# Antibody substitutions against a glyoxalase-like protein

An arginine projects from a strand of the target, a glyoxalase-like domain-containing protein from an Alphaproteobacteria bacterium, toward an antibody Fv. All structures and binding outcomes here are computed from models of the complex, and none is measured.

Target: MTTLPAIWLDHINLPARDPERLCAWYATKLGLRAQDNIAYAPGITIAFSRGEPLPAGNLLHFGLRAESRSAVETWAQHFGVGIAFDEAAYFSARITDPEGNLFEIYWDKR

Starting Fv: VH: QVQLVQSGAEVKKPGSSVKVSCKASGGIDSKHSISWVRQAPGQGLEWMGGILLFRDLTNYAQKFQGRVTITADESTSTAYMELSSLRSEDTAVYYCARENLEIFGFDFWGQGTLVTVSS VL: DIVMTQSPDSLAVSLGERATINCKSSQSLLFEVQGKDALAWYQQKPGQPPKLLIYWASDRASGVPDRFSGSGSGTDFTLTISSLQAEDVAVYYCQQGYKPPLTFGQGTKVEIK

The predicted pose of the binder on its target:
């Protein structure tokens, strides 16, 4: 039997016309340390490279899990957005960054 | 138990390079980074640079940019700091220190390595 | 770069009296999401590496006596030793962990008067 070595999600990289400014936005809004176009804290690493954003209407996004429904509400208020999905077992806010990238802050029943 | 053990003292001539090792036992993962901090005789602490092991991401203080290289070997849990073009004012004790990224504080320090630069 | 400035450079305090060390950063060290300042204090005795005393401006590290306390926020921070003991003779450093390059204050030497 052959076993493969473990892998895990380490980071995501976002294209940005202004990667320095976008990195600072994420670092400020999410409370991350920023260095060399990387915004990071334990469990979250977002890198930024100079390039064009994906076309409007694309489905690409990433999710950041919050510990509860009330945590999702607090984050939604912080970003000035409403709740995008409000269901008994799934609760989320969707955020668009200044360059049009989509992410969500969510909670689900586990 | 976390322990940082550094290589021994060195005597170097001006213009040469020095490479100091720091072997970490226990407790180094994605929540930690290794920094190098030096202290000239009778002087304060001076951060030189650091490395985030989980990304091989380095940052250097501007004063040392171009002269310092920080690397790590995860298989041996060892970080290295190499300082080139040594001058007499580089005479100092060089510390490695582990930063706990959950608190942004250096919670464990190596014993220090004296590097003496003299002709 | 964030400049860290301590005051005084040295102080002499009688045994059992209060010692107060100030630290000022050239910009805010506050992580708004955490509601905490990335400010640490270290003690260094002669011939020894520094030892972490305080992190997040006011949280004591494990094993640090409760006579050591940190306070302040934003750009102005204070380390207080409420009742100076003989073993507290050392140099004390503040350090910002907000963003690289990480920087230390110049140090404050505490002596017994």
């Amino acid at each position: 039997m052959t076993t493969l070595p473990a892998i895990w999600l380490d980071h995501i990289n976002l294209p940005a016309r202004d990667p320095e400014r976008l990195c600072a936005w994420y670092a400020t809004k999410l409370g991350l340390r920023a260095q060399d176009n990387i915004a990071y804290a334990p469990g979250i690493t977002i890198a930024f490279s100079r390039g064009e954003p994906l076309p409007a209407g694309n489905l690409l996004h990433f999710g950041l899990r919050a510990e509860s429904r009330s945590a999702v509400e607090t984050w939604a208020q912080h970003f000035g957005v409403g709740i995008a999905f409000d269901e008994a077992a799934y609760f989320s806010a969707r955020i668009t960054d200044p360059e049009g990238n989509l992410f969500e802050i969510y909670w689900d029943k586990r | 138990q976390v322990q940082l053990v550094q290589s021994g003292a060195e005597v170097k001539k001006p213009g040469s390079s020095v490479k100091v090792s720091c072997k970490a036992s226990g407790g180094i993962d994605s929540k930690h980074s290794i920094s190098w901090v030096r202290q000239a005789p009778g002087q304060g602490l001076e951060w030189m640079g650091g490395i985030l092991l989980f990304r091989d991401l380095t940052n250097y203080a501007q004063k040392f940019q171009g002269r310092v290289t920080i690397t790590a070997d995860e298989s041996t849990s060892t970080a290295y700091m190499e300082l080139s073009s040594l001058r007499s004012e580089d005479t100092a004790v060089y510390y490695c220190a582990r930063e706990n990224l959950e608190i942004f504080g250096f919670d464990f320090w190596g014993q220090g390595t004296l590097v003496t630069v003299s002709s | 770069d964030i400049v860290m400035t301590q005051s005084p450079d040295s102080l002499a305090v009688s045994l059992g009296e209060r010692a107060t060390i100030n630290c000022k950063s050239s910009q805010s060290l506050l992580f708004e999401v955490q509601g905490k300042d990335a400010l640490a204090w270290y003690q260094q005795k002669p011939g020894q590496p520094p030892k972490l005393l305080i992190y997040w401006a006011s949280d004591r590290a494990s094993g640090v006596p409760d006579r050591f306390s940190g306070s302040g926020s934003g750009t102005d921070f204070t380390l207080t030793i409420s009742s100076l003991q003989a073993e507290d003779v050392a140099v004390y450093y503040c350090q910002q962990g907000y963003k690289p390059p990480l920087t230390f204050g110049q140090g404050t030497k505490v002596e017994i008067k």

H: and L: mark the antibody's heavy and light chains, each numbered sequentially, and target residues have no prefix. The arginine is R33. Initially, both CDR3 loops meet it, CDR-H2 lies against Q35, D36, I38 and Y40, and CDR-L1 reaches L30, G31 and W75. Each variant is built on, and compared with, the best design so far.

1. Consider L:E32L, at a CDR-L1 glutamate with no steady target contact. Predicted binding stays about the same, so the starting design is kept. The leucine rests against W75, while neighboring L:V33 loses its contact with that ring. One hydrophobic contact may simply replace another.

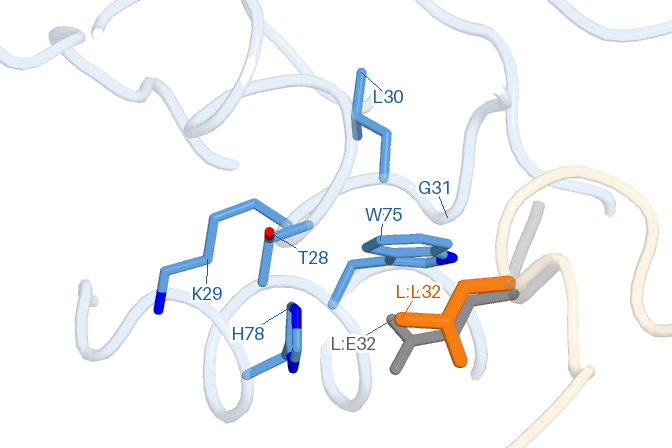
L:E32L near L30, G31 and W75, with the old binder overlaid on the new pose (old side chain gray, new orange, target residues blue). The close-ups each come from a single predicted structure, whose polar contacts are dashed; only those that persist from model to model count as bonds in the text.

2. L:V33N replaces the CDR-L1 valine that lies against L30, G31 and W75. The variant shows reduced binding in the prediction and is dropped. It cannot be placed reliably on the target, so its contacts are unknown. A larger, polar amide may fit poorly on this mostly nonpolar patch.

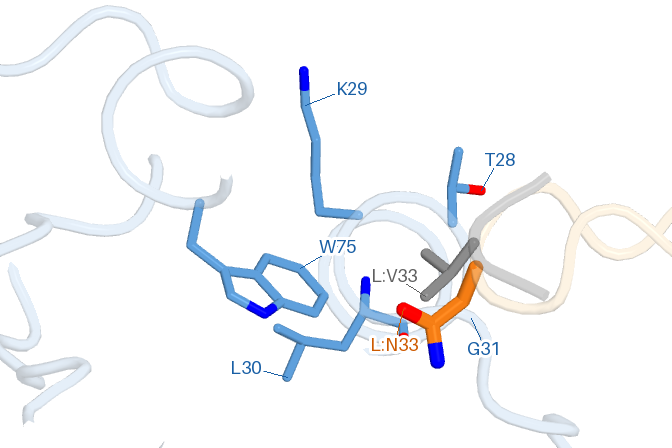
L:V33N overlaid on the earlier pose, near L30, G31 and W75.

3. H:E99D shortens the CDR-H3 glutamate that forms a salt bridge with R33. Binding is predicted to fall, and the glutamate stays. The model gives no trustworthy pose. Aspartate keeps the charge but is one methylene shorter, which suggests that reach matters for this pairing.

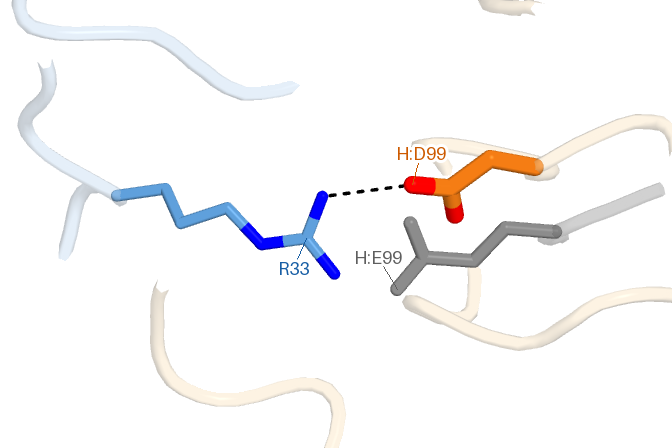
H:E99D with the target's R33.

4. L:L102P changes a CDR-L3 leucine that only grazes R33. This variant is expected to bind less well than the best design so far and is set aside. Its placement is uncertain. Proline restricts the backbone and lacks an amide hydrogen, so it may distort the loop facing R33.

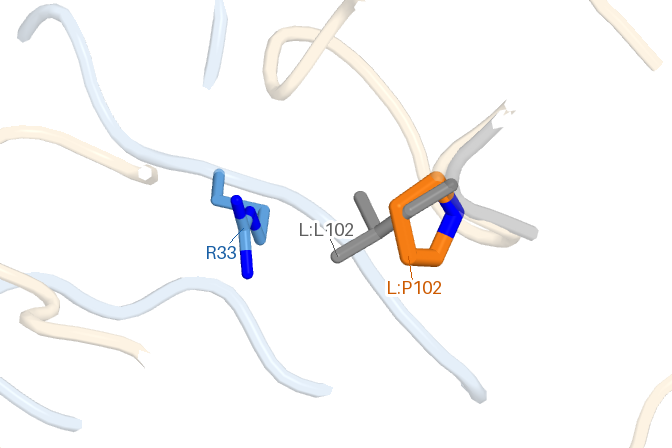
L:L102P with the target's R33.

5. H:R55K, H:E99D and H:F104I come together. In CDR-H2, H:R55 forms a salt bridge with D10 and a hydrogen bond to H11; in CDR-H3, H:E99 pairs with R33 and H:F104 lies against it. The predicted effect is detrimental, and none is kept. No dependable pose emerges. H:E99D is unfavorable alone, so the other substitutions cannot be judged here.

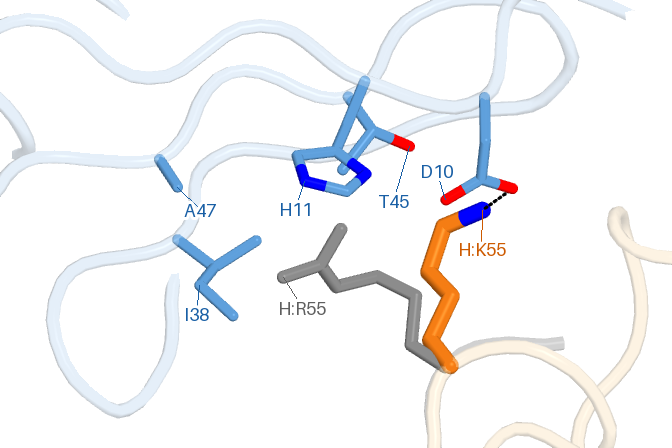
H:R55K near D10, H11 and I38.

6. Consider L:Y98R, at a CDR-L3 tyrosine that just brushes R33. Predicted binding improves greatly, and this becomes the best design so far. The arginine lies against G31 and hydrogen-bonds to the backbone of L32. L:E32 also gains contact with G31, while L:V33 leaves W75 and L:P100 loosens from R33. A long, flexible hydrogen-bond donor probably suits the exposed backbone of this target loop.

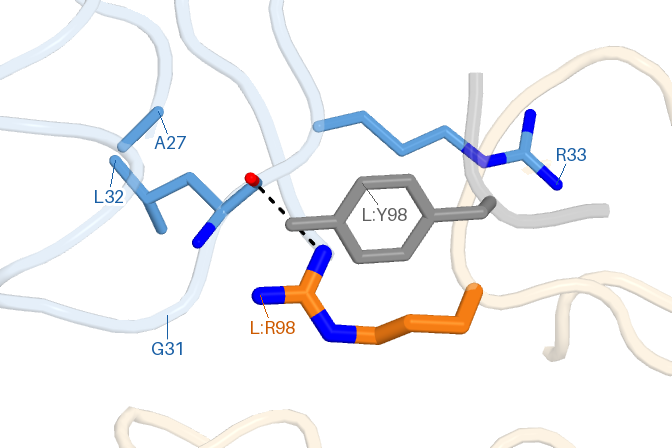
L:Y98R near G31, L32 and R33.

7. This variant combines H:F54M, L:V33A and L:P100F. H:F54 in CDR-H2 touches I38, and L:P100 in CDR-L3 skims R33. L:V33 now contacts L32 and I44 and shares a backbone hydrogen bond with L30. The variant shows improved predicted binding, and all three substitutions are carried forward. The methionine makes no steady contact, the alanine keeps the backbone bond, and the phenylalanine covers R33 and Q35. H:L52 loses its contact with Y40, and H:T58 and H:N59 lose their hold on Q35. The new aromatic ring may outweigh these losses, but no substitution can be credited separately.

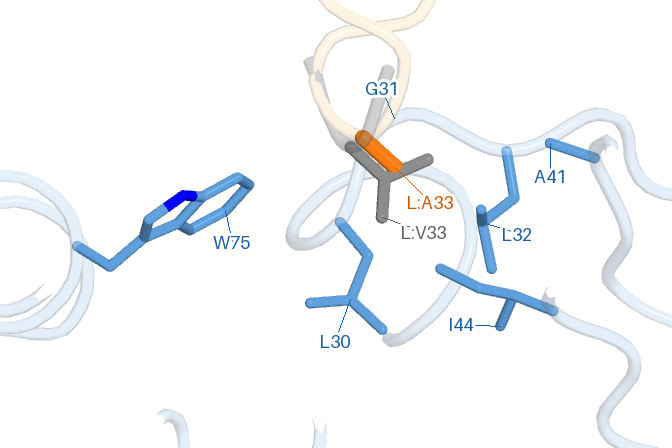
L:V33A near L30, L32 and I44.

8. H:T58R replaces a CDR-H2 threonine that now only grazes Q35. Modeled binding is essentially unchanged, and the threonine stays. The arginine brushes Q35 and D36 without forming a salt bridge, probably because this position is too peripheral.

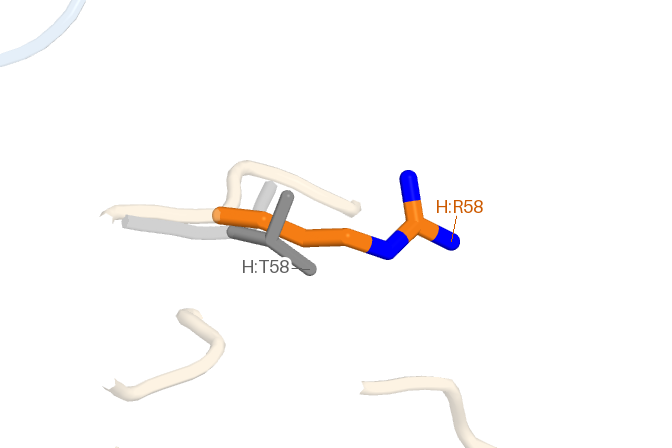
H:T58R, with no target residue near enough to draw.

9. L:Q34I changes a CDR-L1 glutamine that lies against A41 and P42 and hydrogen-bonds to the P42 backbone. This variant is predicted to bind better than the best design so far and takes its place. Isoleucine gives up the hydrogen bond but keeps the packing. Alanine and proline offer a nonpolar surface, which plausibly suits a hydrocarbon side chain better than an amide.

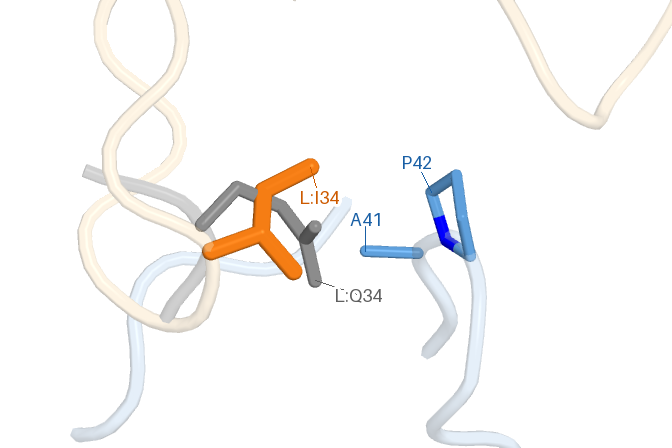
L:Q34I with A41 and P42.

10. L:A38G removes the methyl group from a CDR-L1 alanine with no steady target contact. The computed effect is favorable, and the substitution is kept. Glycine makes no steady contact either, but H:N59 now meets Q35, L:E32 meets W75, and L:R98 settles against G31 again. The benefit appears indirect, perhaps because extra room or backbone freedom lets the loops seat better.

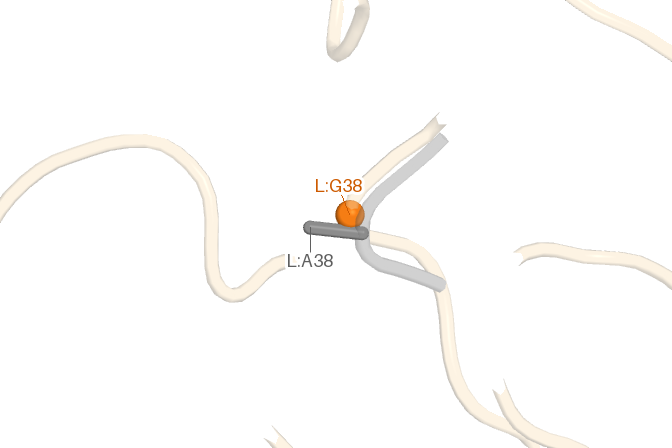
L:A38G, with no target residue near enough to draw.

11. Consider H:R55V, H:T58N and H:E102Y together. H:R55 by now rests on I38, H:T58 grazes Q35 and D36, and H:E102 in CDR-H3 grazes P42. Predicted binding worsens, so none is retained. The valine has no steady contact, the asparagine and tyrosine remain marginal, and H:K31 gains a salt bridge with D10. Losing the I38 contact may contribute, although this variant cannot isolate it.

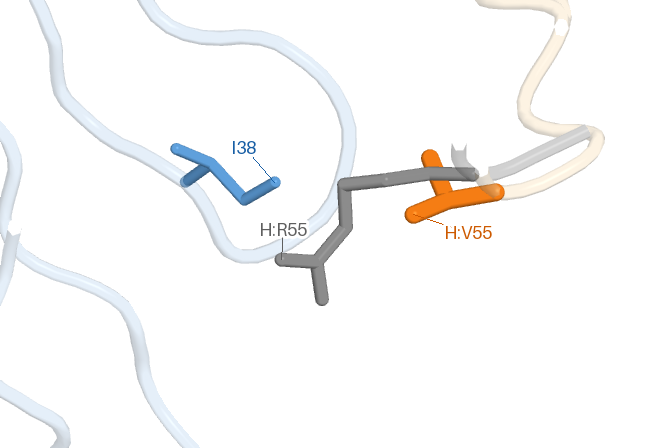
H:R55V with the target's I38.

12. L:A33L enlarges the CDR-L1 alanine, which now touches L30 and L32 and keeps its backbone bond to L30. The variant shows reduced binding in the model, and the alanine stays. Leucine preserves those contacts and adds I44, but L:E32 loses a backbone hydrogen bond with G31. The extra bulk probably shifts the loop. Together with the asparagine result, this suggests a preference for a small nonpolar residue.

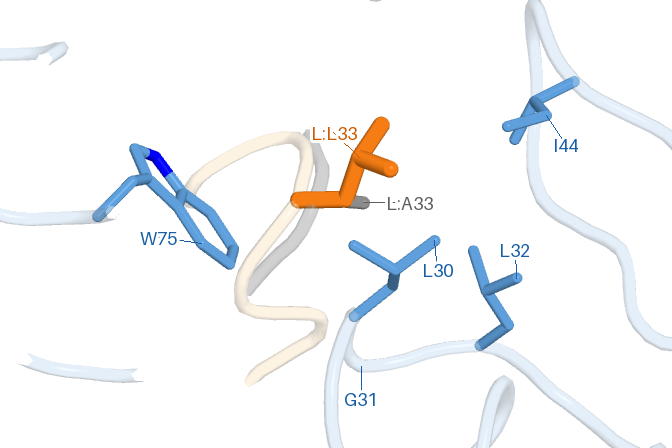
L:A33L near L30, G31, L32 and I44.

13. H:T58Q again replaces the CDR-H2 threonine that skims Q35 and D36. Predicted binding is about the same, and the substitution is not adopted. Glutamine only brushes Q35. As with arginine, a longer side chain seems to find little to hold here.

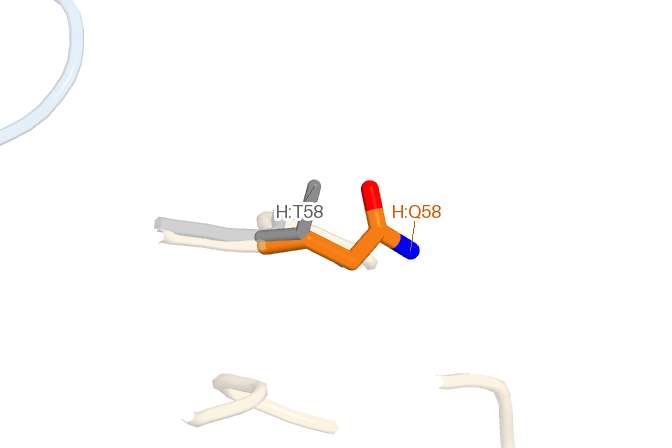
H:T58Q, with no target residue near enough to draw.

14. H:L52Y, H:L101F and H:F104L come together. H:L52 in CDR-H2 grazes Q35. In CDR-H3, H:L101 grazes R33 and P42, while H:F104 spans R33, Y40, A41 and P42. The variant is expected to bind less well than the best design so far and is dropped. The tyrosine hydrogen-bonds to R33 and Y40 and lies against Q35 and Y40, and H:F101 also meets Y40. H:L104, however, retains only R33. L:F31 gains A41, and L:E32 loses W75. The added contacts may not repay the loss of the broad H:F104 ring, though the substitutions are not tested separately.

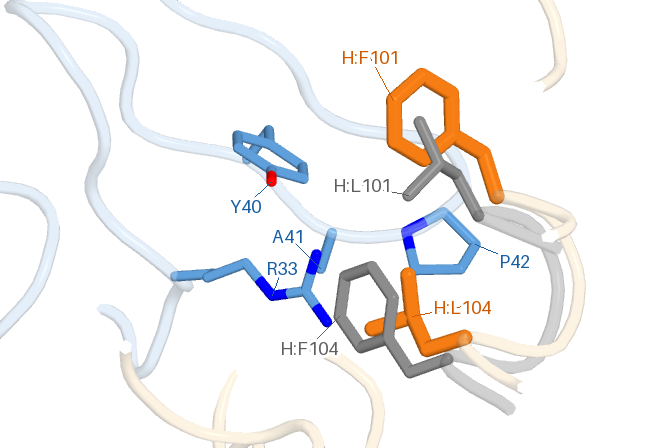
H:F104L and H:L101F near R33, Y40, A41 and P42.

The overall best is variant 10, carrying H:F54M, L:V33A, L:Q34I, L:A38G, L:Y98R and L:P100F. It is predicted to bind far better than the starting design, and its interface is modeled with confidence.

Final Fv: VH: QVQLVQSGAEVKKPGSSVKVSCKASGGIDSKHSISWVRQAPGQGLEWMGGILLMRDLTNYAQKFQGRVTITADESTSTAYMELSSLRSEDTAVYYCARENLEIFGFDFWGQGTLVTVSS VL: DIVMTQSPDSLAVSLGERATINCKSSQSLLFEAIGKDGLAWYQQKPGQPPKLLIYWASDRASGVPDRFSGSGSGTDFTLTISSLQAEDVAVYYCQQGRKFPLTFGQGTKVEIK

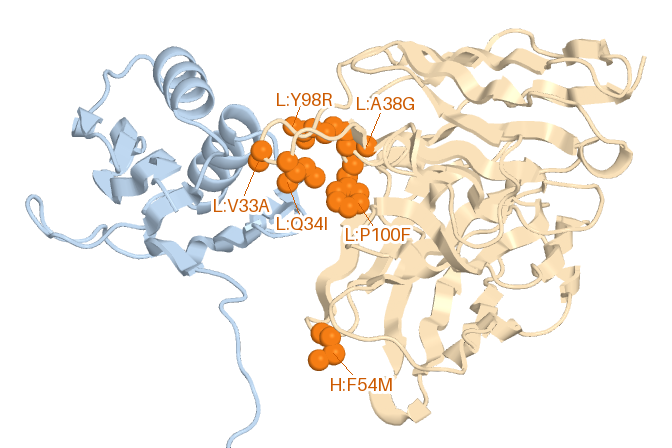
The final complex, with the target pale blue, the binder pale orange and the substituted side chains as orange spheres.

The predictions favor a binder that surrounds R33, with a full-length glutamate at H:99 for the salt bridge and a backbone hydrogen bond from L:G97. Aromatic rings at L:F31, H:F104 and L:F100 complete that arrangement, though none is tested alone.

Along L30, G31 and L32, the predictions favor hydrogen bonds to the target's backbone. Arginine at L:98 supplies one and brings the largest predicted gain, while a small nonpolar residue at L:33 appears to let CDR-L1 bond backbone to backbone. They also favor hydrophobic isoleucine at L:34 against A41 and P42, and glycine at L:38.

The changes to avoid are aspartate at H:99, proline at L:102, and asparagine or leucine at L:33. Longer side chains at H:58 offer no predicted benefit, and extra contacts are a poor bargain if they appear to cost a backbone bond or the packing around R33.